The target was a fimbrial protein from Gammaproteobacteria.

Target sequence: MYKNLSRILIGTALLTTGASALAATATTYGGNIHFVGRIVNAACAVSADSTDQTVNLGQYRTAKFAAAGDYSGKVPFTIKLEDCDTAVSTKASVAFNGAADKTDNTVLGVSNAGGGAAGVASGVGIEIRDHLDNVLIPNGASYSAPFTLADGKNILHFTARYKATAKAVTPGEADADATFTMQYQ

Starting minibinder: QNPYAGLSPRELLEAARRDGNPDVFLISIRGPILPDDEKLPGGETEEETIARAARENERQARSSDDDYYYQ

A model of the two together, with the target as the first chain:
Amino acid sequence: MYKNLSRILIGTALLTTGASALAATATTYGGNIHFVGRIVNAACAVSADSTDQTVNLGQYRTAKFAAAGDYSGKVPFTIKLEDCDTAVSTKASVAFNGAADKTDNTVLGVSNAGGGAAGVASGVGIEIRDHLDNVLIPNGASYSAPFTLADGKNILHFTARYKATAKAVTPGEADADATFTMQYQ
Amino acid sequence: QNPYAGLSPRELLEAARRDGNPDVFLISIRGPILPDDEKLPGGETEEETIARAARENERQARSSDDDYYYQ
Repeated sequence: MYKNLSRILIGTALLTTGASALAATATTYGGNIHFVGRIVNAACAVSADSTDQTVNLGQYRTAKFAAAGDYSGKVPFTIKLEDCDTAVSTKASVAFNGAADKTDNTVLGVSNAGGGAAGVASGVGIEIRDHLDNVLIPNGASYSAPFTLADGKNILHFTARYKATAKAVTPGEADADATFTMQYQ
Repeated sequence: QNPYAGLSPRELLEAARRDGNPDVFLISIRGPILPDDEKLPGGETEEETIARAARENERQARSSDDDYYYQ
């Protein structure tokens, strides 16, 4: 079987050294493994433009947020996929994972740069929605509605916006980071 | 047992890259909330603010799809 030869080639998975080849029962580092004993059929590659991107939401005044649940306007962003092979999968979905707001777990909490004394906004979080306008809870397990793939390049459309999570929003930097993962079907 | 437990998203991305794990991706979302007495850049309306943010996001992503920004 083909997989047996790959295991011999790399000697994967039991690593105890950073420079050494992977050891163990499966694929090696440097390439993977990592998920030893798990075969992952990724139909697409995430474009370098999307693997570590910055999304700007623009600037909004506190008056925009009169009550908990108020929103800024939606700002579009994309995740680009390349080399998609619809013989492998015809659908892709995305989940986001980050620190949720302490009072509204459907949005990312903003808590960052600017540091303690001042400069960080309070009473807002960041909501992400998919192309069908579904809220994507940032818990690493709430996948978007599926996007239908074509062979080659595909662009996945999302929106993000601020959401008030408290009665009073204070001004400041309102930044959040998250990871995302792909699921193909 | 999770080697990435407790890491911030950026720390997680950096650790995954050092480990050769290709399945971790990062998004960084930015924008300030301004006091009510501060002018928006250029006197923009909210629609103009959204359009400019959308163009900036597409330019950073080097995409030709900036025509699809949200209205």

Nothing was measured in a lab: the structures were computed, and each effect was judged by how a prediction model rated the interface.

The first design, Y68R, left the predicted interaction essentially unchanged. Neither tyrosine nor arginine at this binder loop position kept a lasting contact with the target, so the starting sequence remained the template for further mutations.

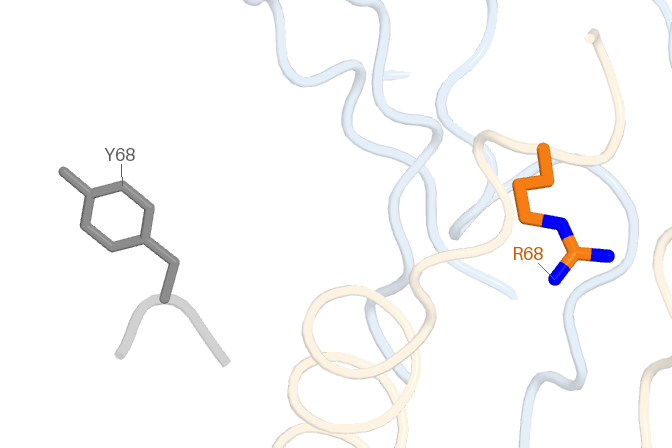
Y68R, with the old side chain in gray overlaid on the new in orange; target residues, blue in these close-ups, are too distant to appear here. Throughout, dashed lines are the polar contacts of just the one model drawn; only those that persist from model to model count as bonds in the text.

L34D was computed to be unfavorable. In the binder's second strand, Leu34 had rested against target Gln59 and Arg61 while its backbone hydrogen-bonded to Tyr60 and Thr62. Aspartate kept the backbone bonds and the Arg61 contact but lost Gln59, as did binder Leu40 and Arg52. A short, charged side chain probably covered this surface poorly.

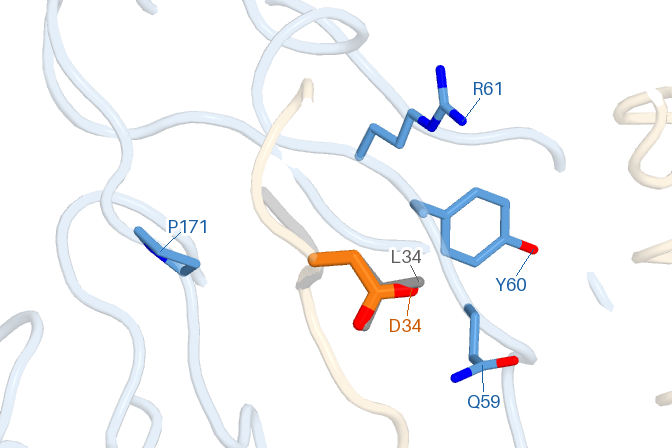
L34D beside target Gln59, Tyr60, Arg61 and Pro171.

L34Y gave a better predicted binder and became the template. Tyrosine preserved the backbone pairing and the packing against target Gln59, though not against Arg61. Next door, binder Ile33 traded target Tyr162 for Val124 and Val169, and binder Leu40 reached target Tyr60. A broad ring may have suited the glutamine surface, although the repacking around it could also have contributed.

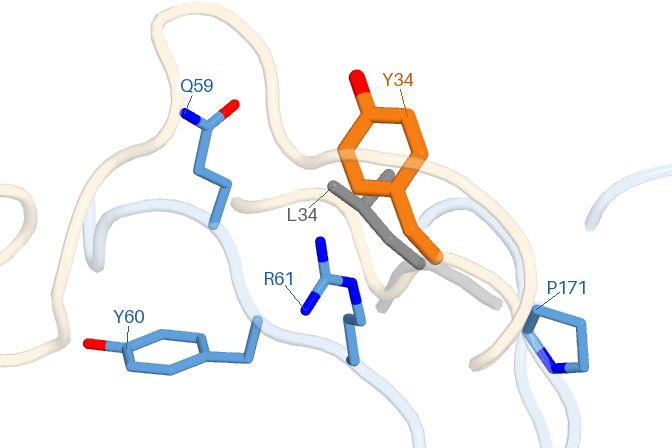
L34Y beside target Gln59, Tyr60, Arg61 and Pro171.

With D23N/P32A/K39P, the modelled interaction got stronger, and all three mutations joined Tyr34 in the template. Binder loop residue 23 exchanged a salt bridge to target Arg38 for contact with Thr181 and Met182, including a hydrogen bond to the Met182 backbone. In the second strand, Ala32 lost proline's contact with target Gln59 but added a backbone bond to Gly58, plausibly because alanine has the amide hydrogen that proline lacks. Loop residue 39 gave up only a glancing contact with target Arg61. No mutation could be credited individually.

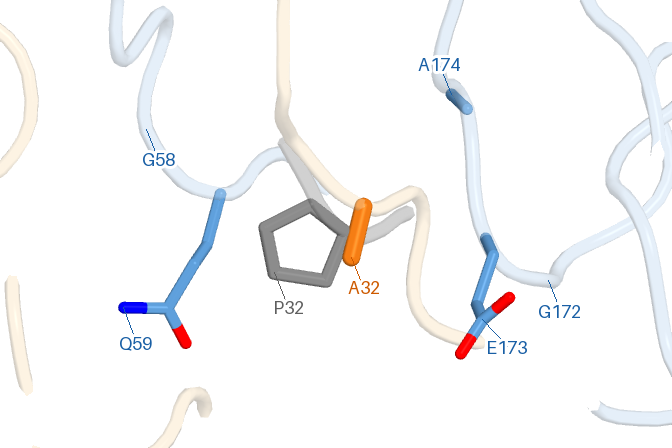
P32A among target Gly58, Gln59, Gly172, Glu173 and Ala174.

N21Y made no clear difference to predicted binding and was not kept. This binder loop position went from having no settled partner to lying against target Phe35 and Gly37, so extra contact did not by itself bring a benefit.

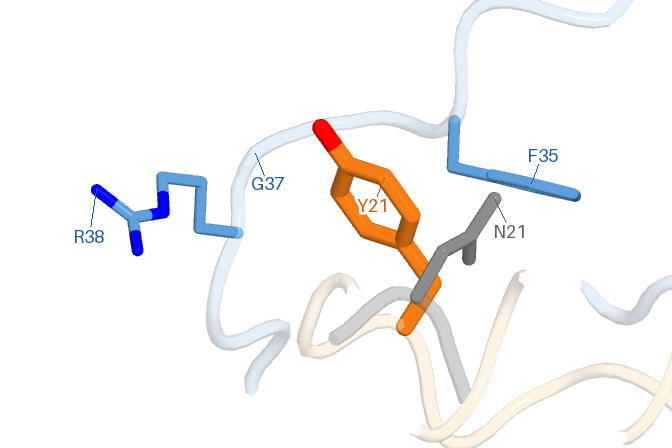
N21Y near target Phe35, Gly37 and Arg38.

N2D/F25A/S28A produced a much poorer predicted binder. In the binder's first strand, Phe25 had nestled among target Val46, Thr51 and Phe180, and alanine no longer reached Val46. Ala28 retained its backbone pairing with target Gln53 and Val55 but lacked the hydroxyl that had bonded to Asp177. Loop residue 2 lost only faint contacts with target Asn97 and Asn139, making the strand mutations the likelier causes.

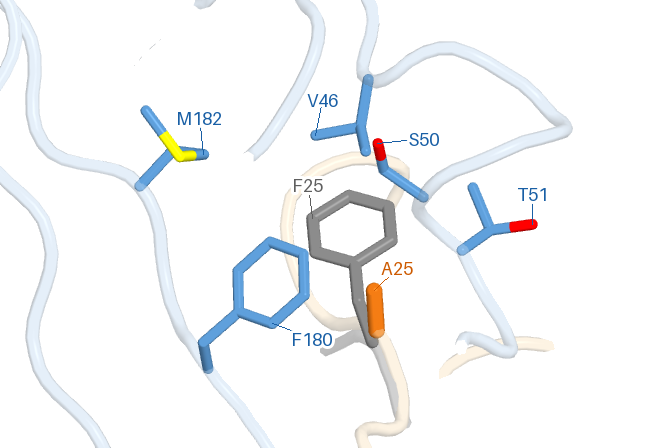
F25A with target Val46, Thr51, Phe180 and Met182.

F25A/S28A/I50T was computed to be strongly unfavorable. The binder shifted on the target, leaving Ala25 just brushing target Thr51 and Ala28 without a stable partner. In the binder's second helix, Ile50 had lain against target Tyr60, Gly73 and Val75, whereas the smaller, polar threonine held none of them. Trimming strand and helix together may have removed too much support for the original placement.

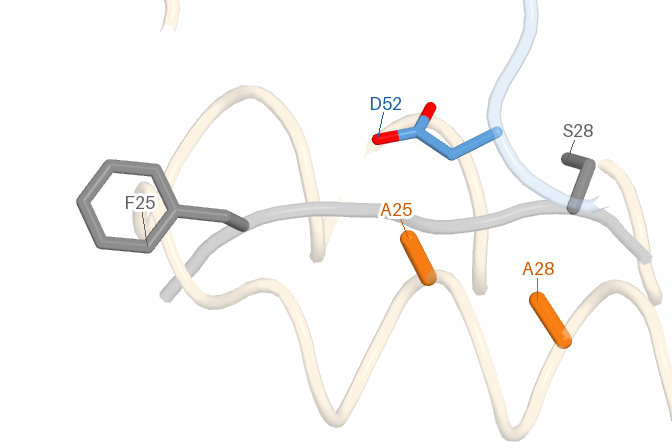
F25A/S28A near target Asp52, with the old binder superimposed on the new pose.

F25A alone weakened the modelled interaction, though less than either triple mutant had. The backbone bond to target Phe180 survived, but the Val46 contact was again missing. This suggested that strand pairing needed help from a side chain large enough to fill the hydrophobic site.

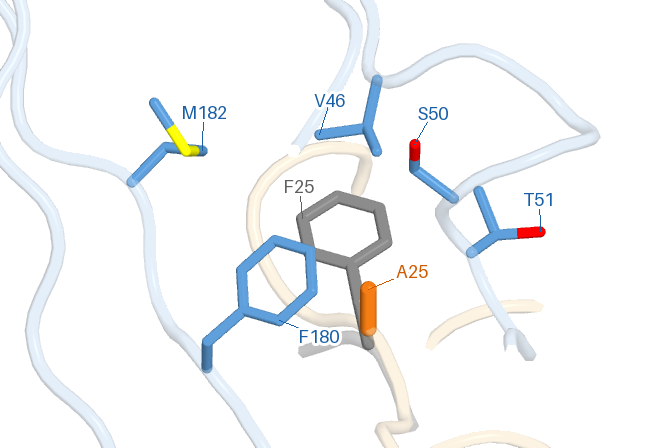
F25A amid target Val46, Ser50, Thr51, Phe180 and Met182.

N2D by itself was computed to be about neutral, and the template stayed. The fleeting contacts with target Asn97 and Asn139 were apparently dispensable. That pointed to S28A as the extra cost in N2D/F25A/S28A, although it was never tested alone.

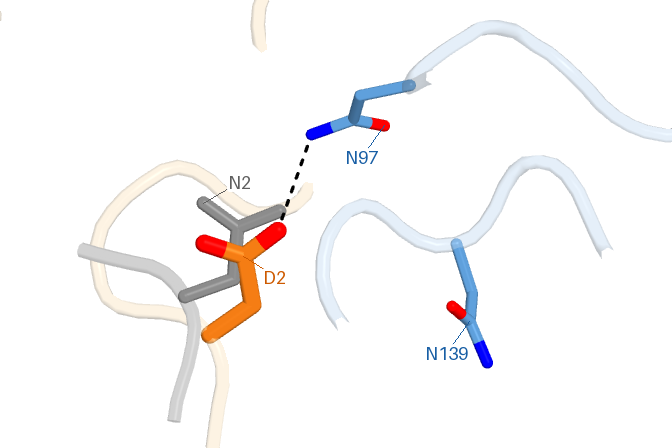
N2D near target Asn97 and Asn139.

F25L made a poorer predicted binder. Leucine still touched target Val46, Thr51 and Phe180, but elsewhere the hydrogen bonds from binder Ser28 to target Asp177 and from binder Glu44 to target Gln59 disappeared. Hydrophobicity alone seemed insufficient, and the larger, flat phenylalanine may have seated the strand better.

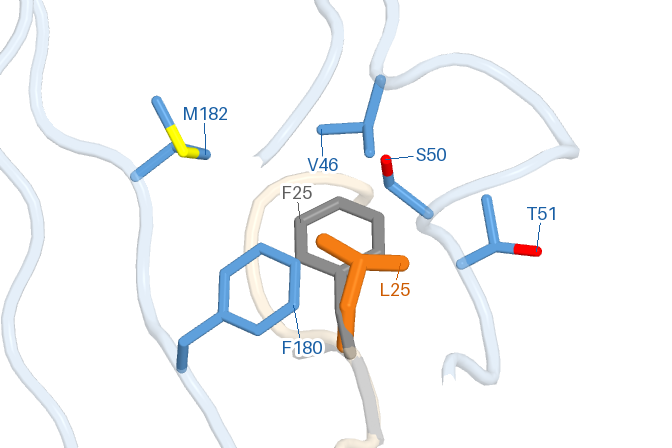
F25L with target Val46, Thr51, Phe180 and Met182.

For N2Q/P9I/E44R, the computed effect was unfavorable. Ile9, in the binder's first helix, met target Asp177 and Ala178 just as proline had, and Gln2 lost only marginal contacts. Arg44 dropped the hydrogen bond that this loop's glutamate had made to target Gln59, and binder Thr49 lost its bond to the Gln59 backbone. Disruption there was a plausible cause, but the mutations were not separated.

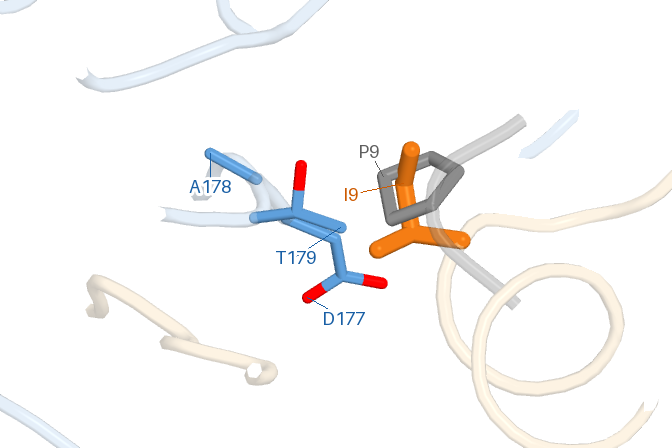
P9I beside target Asp177, Ala178 and Thr179.

The modelled interaction got much weaker with I27M. From the middle of the binder's first strand, Ile27 had contacted target Gln53, Val55, Phe77, Phe96, Ala178 and Phe180. Methionine kept the backbone bond to Ala178 but packed only against Phe77 and Phe96. Branched isoleucine probably filled this largely hydrophobic pocket in a way that a slender, flexible chain could not.

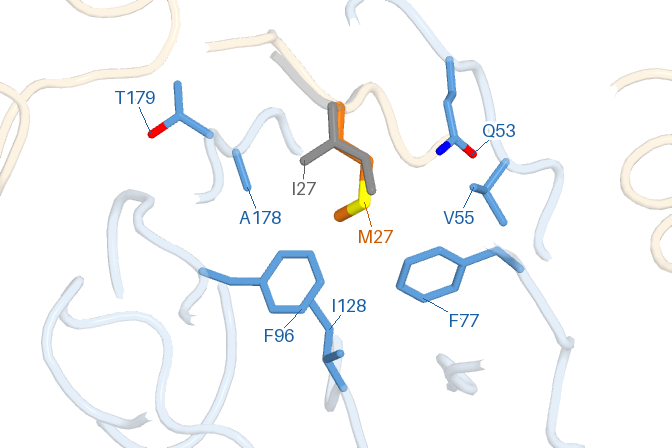
I27M among target Gln53, Val55, Phe77, Phe96 and Ala178.

N23Q/Y34L/A61L was a poorer predicted binder than the template. Gln23, longer by a methylene, only grazed the target and lost asparagine's hydrogen bond to target Met182. Leu34 kept tyrosine's partners but reversed an earlier favorable mutation. Leu61 turned a loose approach by the second helix into packing against target Asp49, Gln53 and Lys80, yet any benefit from that appeared to be outweighed.

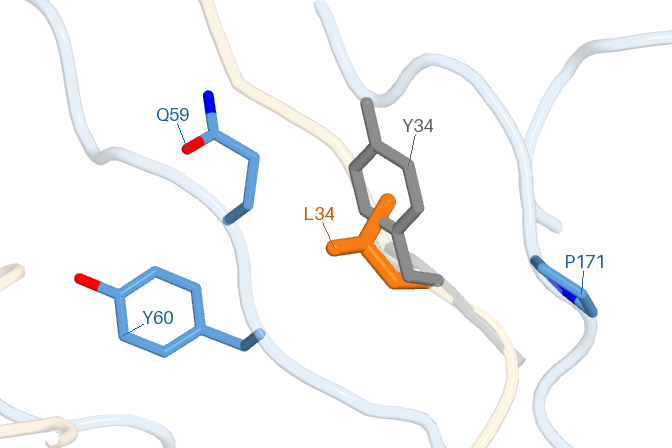
Y34L beside target Gln59, Tyr60 and Pro171.

G20H/Y34S/Y68D came out unfavorable in the computation. In the binder's loops, His20 merely skimmed target Tyr29, and residue 68 stayed unengaged. Ser34 kept the backbone pairing but replaced ring packing against target Gln59 with a hydrogen bond, while binder Glu44 and Thr49 lost their bonds to that residue. This fitted a preference for bulk at position 34 without isolating it.

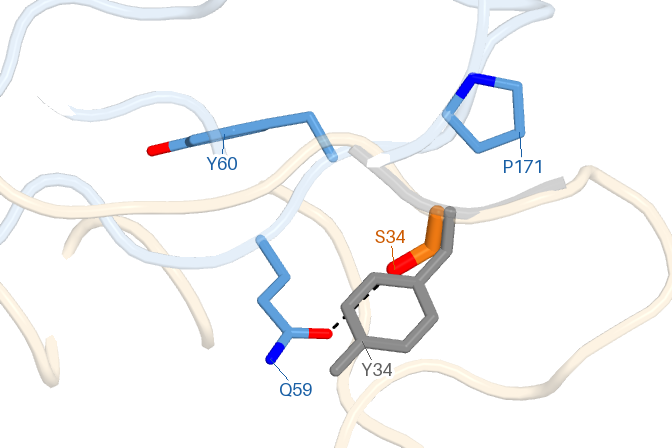
Y34S beside target Gln59, Tyr60 and Pro171.

Predicted binding held about level with Y70F, which was not carried forward. This binder loop residue had no persistent target contact with or without its hydroxyl.

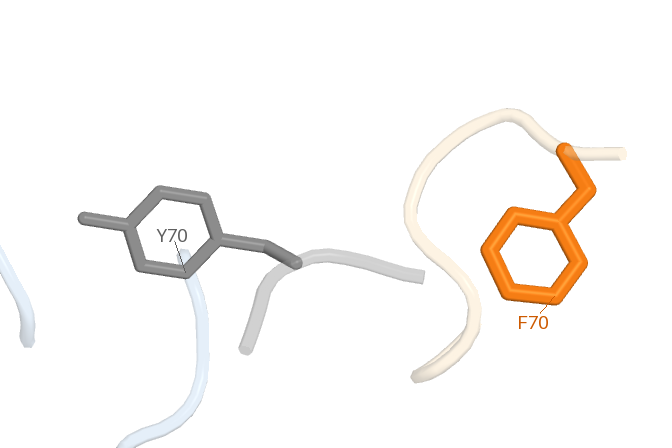
Y70F, with the old binder superimposed on the new pose and no target residue close enough to draw.

P9M/F25E/S28W weakened the modelled interaction. Met9 added target Thr179 to proline's contacts. Glu25 retained phenylalanine's neighbors but put a carboxylate beside hydrophobic target Val46 and Phe180, which was probably costly. Trp28 lay against target Thr54 and Asp177 without serine's hydrogen bond to the latter. Each mutation's share remained unresolved.

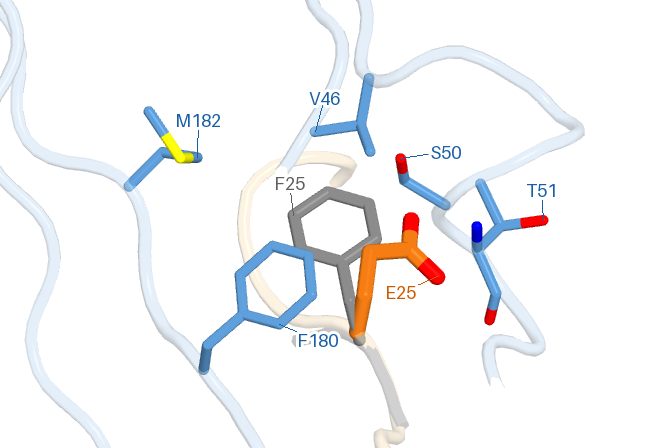
F25E with target Val46, Thr51, Phe180 and Met182.

The best design overall was the template carrying D23N/P32A/L34Y/K39P, a far better predicted binder than the start, with a confidently modelled interface.

Final sequence: QNPYAGLSPRELLEAARRDGNPNVFLISIRGAIYPDDEPLPGGETEEETIARAARENERQARSSDDDYYYQ

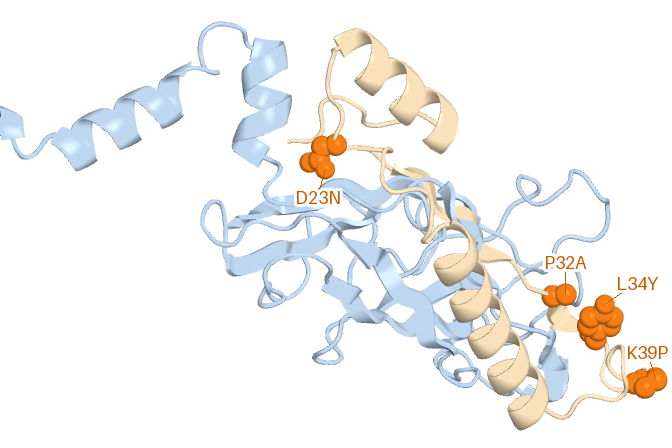
The final complex, with the target in pale blue, the binder in pale orange and the side chains of D23N/P32A/L34Y/K39P as orange spheres.

The predictions favored a binder whose first strand paired with target backbone on both sides, along Thr51 to Leu57 and Ala176 to Phe180, and filled the hydrophobic sites between them. That meant an aromatic Phe25 and a branched Ile27, probably helped by a small hydrogen-bonding Ser28 facing target Asp177. Binder Ile29 and Ile33 added hydrophobic packing and Arg30 formed salt bridges with target Asp175 and Asp177, but none of these was varied.

In the binder's second strand, the models preferred tyrosine at 34, against target Gln59, to leucine or aspartate. Asn23 and Ala32, both bonding to target backbone, were favored as a set with Pro39. The case for keeping Glu44 as a hydrogen-bond partner and Ile50 as a hydrophobic contact came only from combined mutations. The predictions argued against shrinking binder position 25, putting methionine at 27, or placing an acid at 34 and probably at 25, while the single mutations tried at loop positions 2, 21, 68 and 70 offered no clear gain.